# Mutating a minibinder against an actinomycete acyl carrier protein

The target is an acyl carrier protein from Actinomycetes, possibly a single domain of it.

Target sequence: MSTDMGTDVGTDVLKDIVGMLVDVVGEDFLLDLDVGLDTTFNEDLALESIEFVALAEKLQRRYGERVEFAAFIAGMDLDQIMRMTVGDLVRHVESRLRPAGL

Starting design: SKEKTLEELLEEYDKLEKILDEFREDAKKYFKLYKKYSKENPKDPEAETLLEYLDLFFSFYSVFANMGEKTVKKIESKEKSNGKKKKKKKKKK

Computed backbone of the complex, before any changes:
Amino acid sequence: MSTDMGTDVGTDVLKDIVGMLVDVVGEDFLLDLDVGLDTTFNEDLALESIEFVALAEKLQRRYGERVEFAAFIAGMDLDQIMRMTVGDLVRHVESRLRPAGL
Amino acid sequence: SKEKTLEELLEEYDKLEKILDEFREDAKKYFKLYKKYSKENPKDPEAETLLEYLDLFFSFYSVFANMGEKTVKKIESKEKSNGKKKKKKKKKK
């Protein structure tokens, strides 16, 4: 019943997302930022539209269709999106990867 | 549930319009690339990736376009509440 065979998924989501951000914005940009759960996508990372799309594509390739970034932000208003953090995304991905209680 | 002023709503709409323009322009660029790669090699893996990007641009555009529609409705409602239309009502004598 358990899906504990996916142990690297639940413990490594932040690491995976940071790795995706390195691919999207470059390692040099992130060296001084010290990316963590409170890092914001808009103010701290300053992602542009193509960088959001690139991140969204990487999320779909890594986690599948259960993790749709556009659907995640569709539930937010603009103010929430402007304040959105890496931690918000990590928690969303973790919630979509958890077994549904089966 | 804080009520935004008309000026704040207009600023919000301006931000949304700029976001929409950015996604639209990028989508145009990626659509041209998609047509080029799919025409030259229909099974090109790059064409598949470009299609995934296009779907994502469209999805994000739709999200922000929906927000813009809601913001316009709030602007229209605020203008009615401020009585701009009522203050322009002419007296007939």

The starting design is a 93-residue minibinder that lays two helices across the target. On its first helix, Glu12, Lys15 and Leu16 meet target Leu78, while Glu22, Phe23 and Asp26 gather around target Ser49. On its second, Tyr53, Leu56, Phe57, Phe60, Val63, Phe64 and Met67 cover a largely hydrophobic surface running from target Ile50 to Ile81.

All structures and binding effects here are a model's plausible estimates, not measurements. Each design mutates the binder and is compared with the best design so far.

## Design 1

With Phe23 to Leu, Asp26 to Glu and Leu56 to Thr, computed binding goes down sharply. Leu23 no longer packs on target Ser49, Glu26 trades the hydrogen bond to that serine for contact with target Ile50, and the smaller Thr56 loses target Ala56. These losses probably add up.

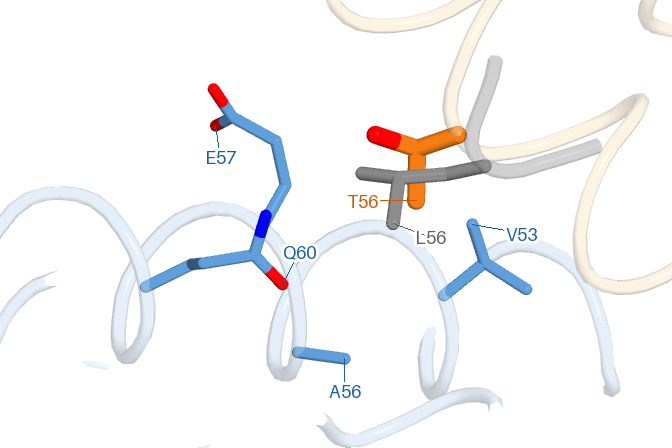
Leu56 to Thr near target Val53, Ala56, Glu57 and Gln60, with the old side chain gray, the new one orange and target residues blue. In every panel, a dashed line is a polar contact in that particular model; the text follows the consensus of the predictions, so the two can differ.

## Design 2

Phe23 to His and Glu52 to Ser send computed binding far down. Phe23 had rested on target Ser49, and Glu52 lay near the like charge of target Glu57. The model cannot place this binder reliably, so no new contacts explain the drop.

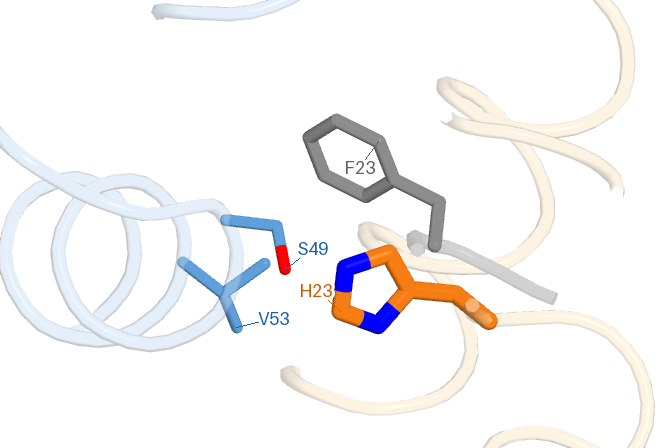
Phe23 to His, overlaid on the earlier pose, beside target Ser49 and Val53.

## Design 3

Phe23 to Asn comes with Leu56 to Ile, and computed binding falls steeply. The pose is again uncertain. A small polar amide may replace the ring poorly, and isoleucine's branching may fit less well against target Val53 and Ala56.

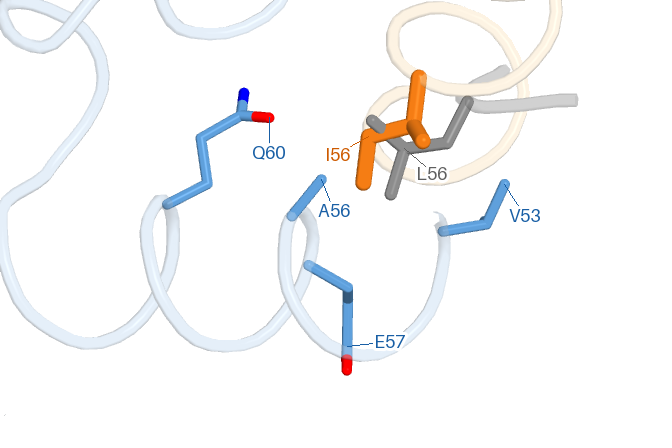
Leu56 to Ile near target Val53, Ala56, Glu57 and Gln60.

## Design 4

After Phe23 to His and Phe60 to Met, computed binding is much lower. His23 only grazes target Ser49. Phe60 had spanned target Phe52, Val53, Ala56, Phe69, Ala70 and Ile73, whereas methionine keeps just Phe52, suggesting that this patch needs a broad ring.

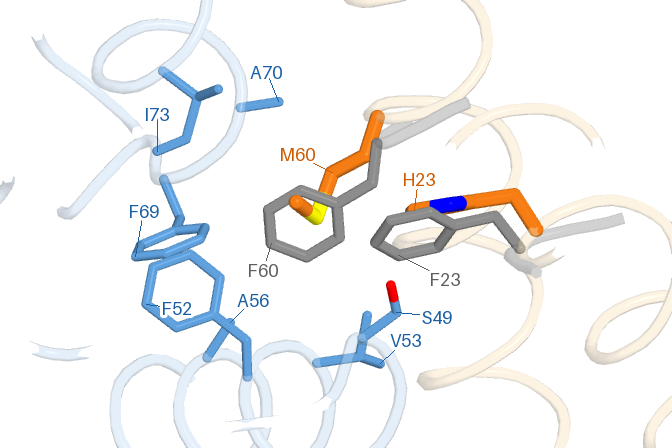
Phe60 to Met and Phe23 to His, with target Ser49, Phe52, Val53, Phe69 and Ile73.

## Design 5

Glu12 to Gln, Ile19 to Val and Glu22 to Asp lower computed binding. Gln12 and Val19 both draw back from target Leu78, and the shorter Asp22 loses the hydrogen bond to the backbone of target Ser49. The first helix seems to hold more loosely.

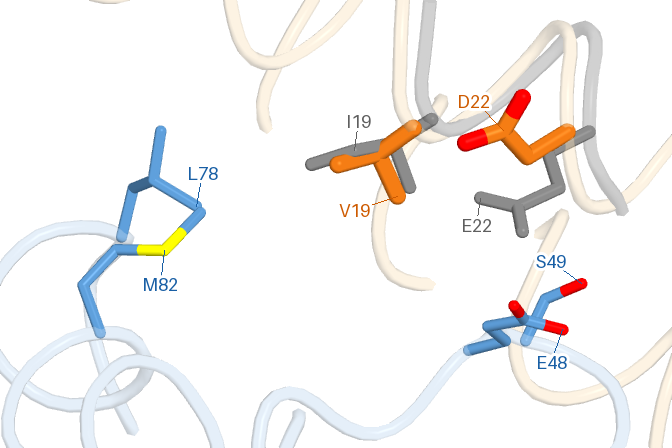
Glu22 to Asp and Ile19 to Val, with target Glu48, Ser49, Leu78 and Met82.

## Design 6

With Lys4 to Gln and Ile19 to Leu, computed binding goes down. Neutral glutamine gives up the salt bridge to target Asp79, a plausible cost. Leu19 brushes target Leu78 and Met82 as isoleucine did, but binder Phe64 loses its packing on target Ile81.

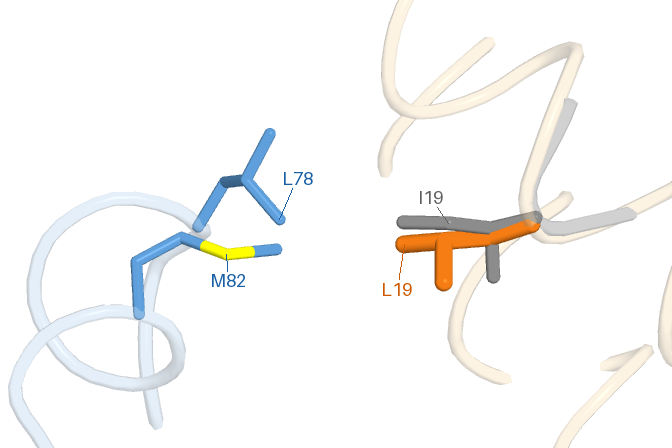
Ile19 to Leu beside target Leu78 and Met82.

## Design 7

Lys4 to Arg, Glu12 to Tyr, Lys15 to Met and Phe64 to Tyr bring a large drop in computed binding. No dependable pose emerges. A new hydroxyl could be unwelcome where Phe64 met target Ile73 and Ile81, but no mutation can be singled out.

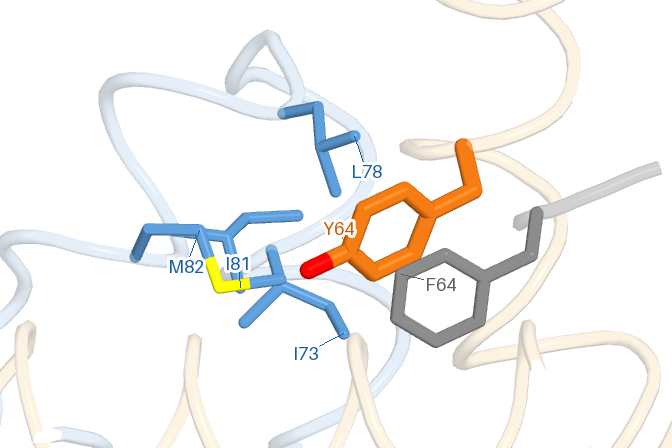
Phe64 to Tyr, overlaid on the earlier pose, among target Ile73, Leu78, Ile81 and Met82.

## Design 8

Lys15 to Ala, Glu22 to Asp and Met67 to Ile leave computed binding about level. Ala15 and Ile67 only skim target Leu78 and Ile81, respectively. Asp22 makes a backbone hydrogen bond with target Ser49, and binder Phe57 gains contact there, perhaps compensating. The starting design remains the best so far.

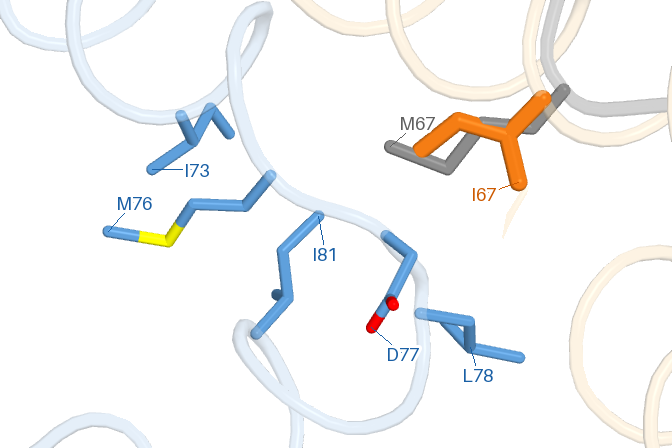
Met67 to Ile near target Ile73, Met76, Leu78 and Ile81.

## Design 9

Phe31 to Leu, Tyr53 to Arg and Met67 to Lys take computed binding down. Arg53 forms a salt bridge with target Glu57, but loses target Ile50 and approaches the positive target Lys58. Lys67 adds hydrogen bonds to the backbone of target Ala74 and Met76. Position 31 has no lasting target contact either way, and the contacts do not settle the cause.

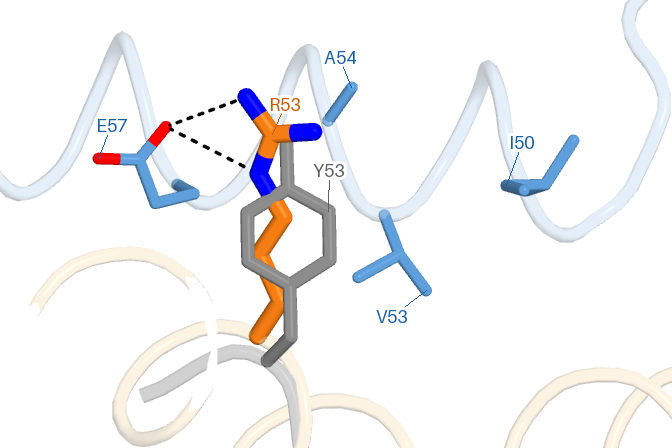
Tyr53 to Arg with target Ile50, Val53, Ala54 and Glu57.

## Design 10

With Leu56 to Trp and Phe60 to Glu, computed binding plunges. The model finds no trustworthy arrangement. Glutamate would bring a charge into the hydrophobic patch around target Phe52 and Phe69, a likely penalty, and tryptophan may crowd leucine's former place.

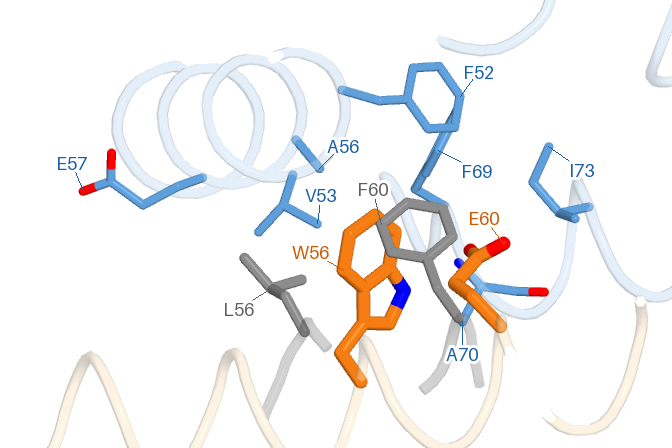
Phe60 to Glu and Leu56 to Trp, with target Phe52, Val53, Ala56, Phe69 and Ile73.

## Design 11

Glu22 to Lys, Asp26 to Ser, Tyr53 to Met and Val63 to Met reduce computed binding greatly. Lys22 loses its hydrogen bond to target Ser49, although Ser26 keeps one. Met53 lets go of target Ile50, while Met63 retains target Ile73 and Ala74. These modest changes do not fully explain so large a fall.

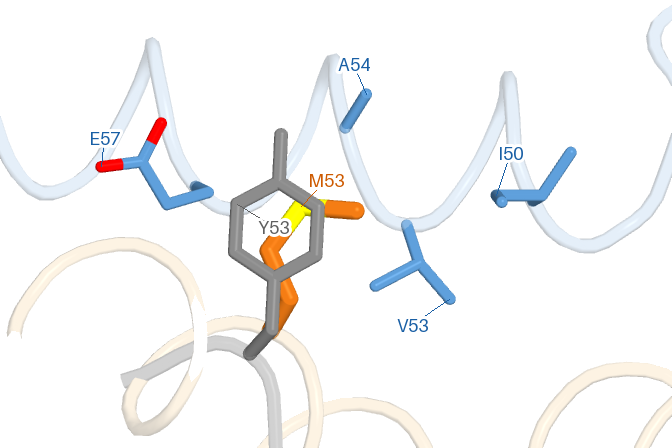
Tyr53 to Met with target Ile50, Val53, Ala54 and Glu57.

## Design 12

With Glu52 to Ala, Phe57 to Ala and Lys78 to Leu, computed binding goes up. Ala52 removes a negative charge beside target Glu57, which may ease repulsion. Ala57 gives up the ring's packing on target Ile50 and Val53, but binder Asp26 and Tyr30 pick up those residues. Binder Glu22 leaves target Ser49 and the like-charged Glu48, and binder position 78 stays off the interface. All three mutations carry forward.

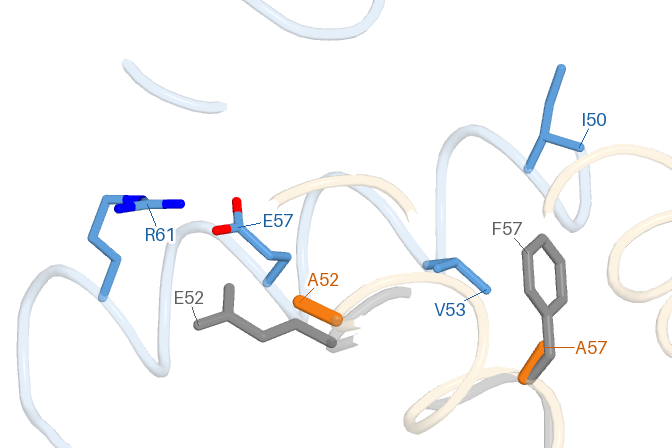
Phe57 to Ala and Glu52 to Ala, with target Ile50, Val53, Glu57 and Arg61.

## Design 13

Glu12 to Ile, Leu16 to Trp and Ile19 to His push computed binding far down. All three positions bordered target Leu78, where Leu16 packed. Bulky rings may not fit there, though the pose is too uncertain to show it.

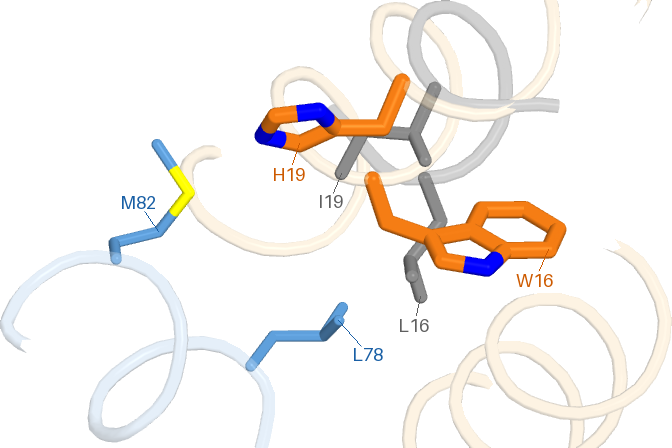
Ile19 to His and Leu16 to Trp near target Leu78 and Met82.

## Design 14

Tyr30 to Phe and Met67 to Lys raise computed binding. Without the hydroxyl, the ring at position 30 packs on target Ile50 as well as Val53. Lys67 keeps methionine's contact with target Ile81 and hydrogen bonds to the backbone of target Ile73, Ala74 and Met76. Its amine suits the carbonyls exposed at a helix end, though design 9 shows that this guarantees no gain. Both mutations are kept.

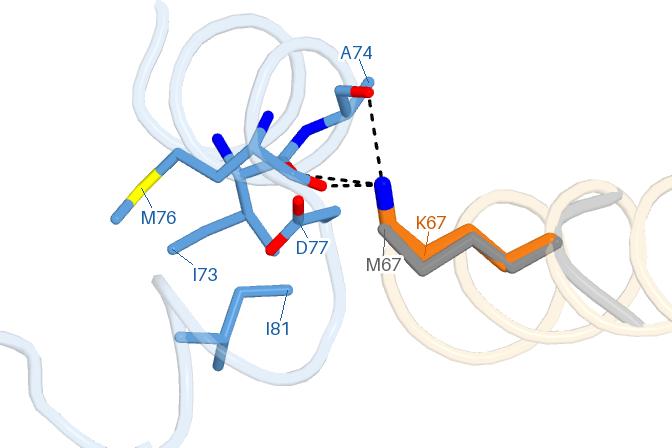
Met67 to Lys with target Ile73, Ala74, Met76 and Ile81.

## Design 15

After Glu12 to Asp, Lys29 to Phe, Tyr53 to Arg and Lys91 to Val, computed binding goes up. Asp12 packs on target Leu78 despite the nearby negative Asp79, and Phe29 newly reaches target Ile50. Arg53 adds the salt bridge to target Glu57, though target Lys58 and Arg61 are close. Unlike in design 9, other binder residues cover target Ile50, which may help. Val91 makes no steady contact. All four mutations join the best design so far.

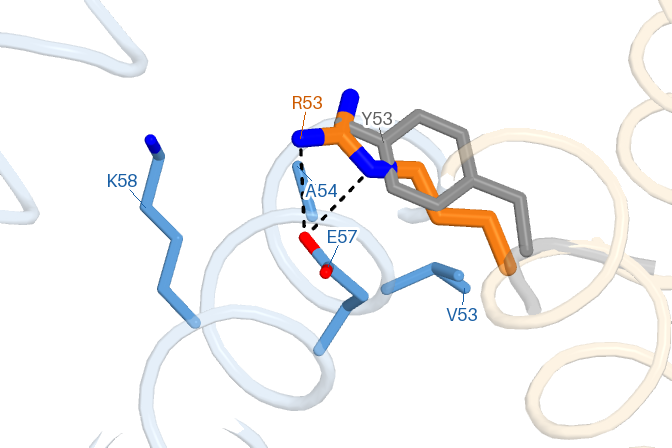
Tyr53 to Arg with target Val53, Ala54, Glu57 and Lys58.

## Design 16

Phe23 to Leu, Ala52 to Glu and Arg53 to Tyr bring computed binding down. Leu23 only brushes target Ser49 and Val53, where the ring packed. Tyr53 loses the salt bridge to target Glu57 as Glu52 returns an acid to its vicinity. Both packing and charge may contribute.

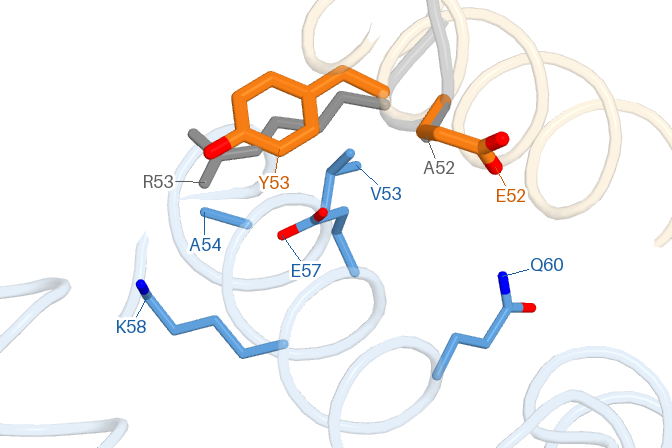
Arg53 to Tyr and Ala52 to Glu, with target Val53, Ala54, Glu57, Lys58 and Gln60.

## Design 17

With Glu17 to Arg, Ser59 to Ala and Lys74 to Glu, computed binding holds roughly steady. Positions 17 and 74 make no lasting target contact, and Ala59 grazes target Ala70 just as serine did. None of the mutations is kept.

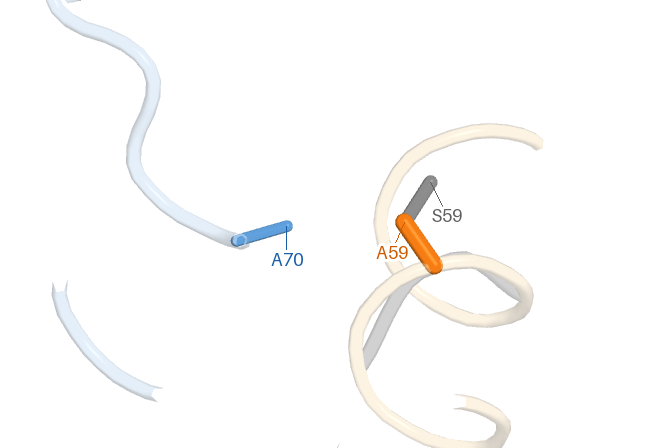
Ser59 to Ala beside target Ala70.

## The final design

Design 15 is the best overall, combining the mutations of designs 12, 14 and 15. Its computed binding is far above the start's, and its interface is predicted with confidence.

Final sequence: SKEKTLEELLEDYDKLEKILDEFREDAKFFFKLYKKYSKENPKDPEAETLLARLDLAFSFYSVFANKGEKTVKKIESLEKSNGKKKKKKKVKK

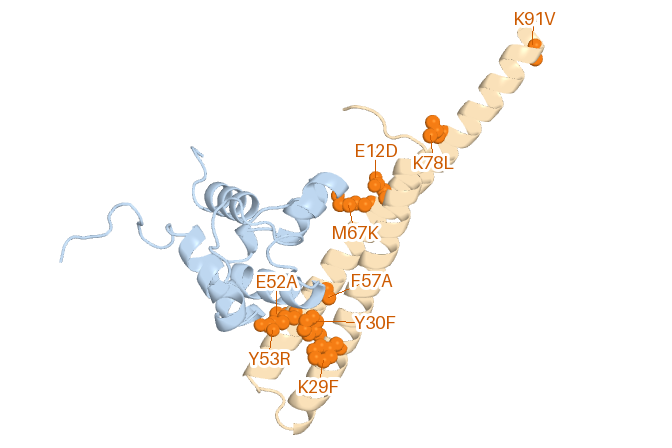
The final complex, with the target pale blue, the binder pale orange and side chains that differ from the start as orange spheres.

## What this target wants

Since no mutation is tested alone, these preferences are inferences. The predictions favor a hydrophobic center: binder Phe60 over target Phe52, Val53 and Phe69, flanked by binder Leu56, Val63 and Phe64. Around target Ser49, Ile50 and Val53, they favor binder phenylalanines at 23, 29 and 30, with Asp26 supplying a hydrogen bond. Alanine suffices at binder position 57, and binder Leu16 suits target Leu78.

At the rim, the predictions favor long positive binder side chains with specific partners: Lys4 for target Asp79, Arg53 for target Glu57, and Lys67 for the backbone of target Ile73, Ala74 and Met76. The last two appear in improved designs alongside added packing on target Ile50.

The changes to avoid are replacing binder Phe23 or Phe60, swapping Leu56, crowding target Leu78 with large rings, and placing an acid at binder position 52, next to target Glu57.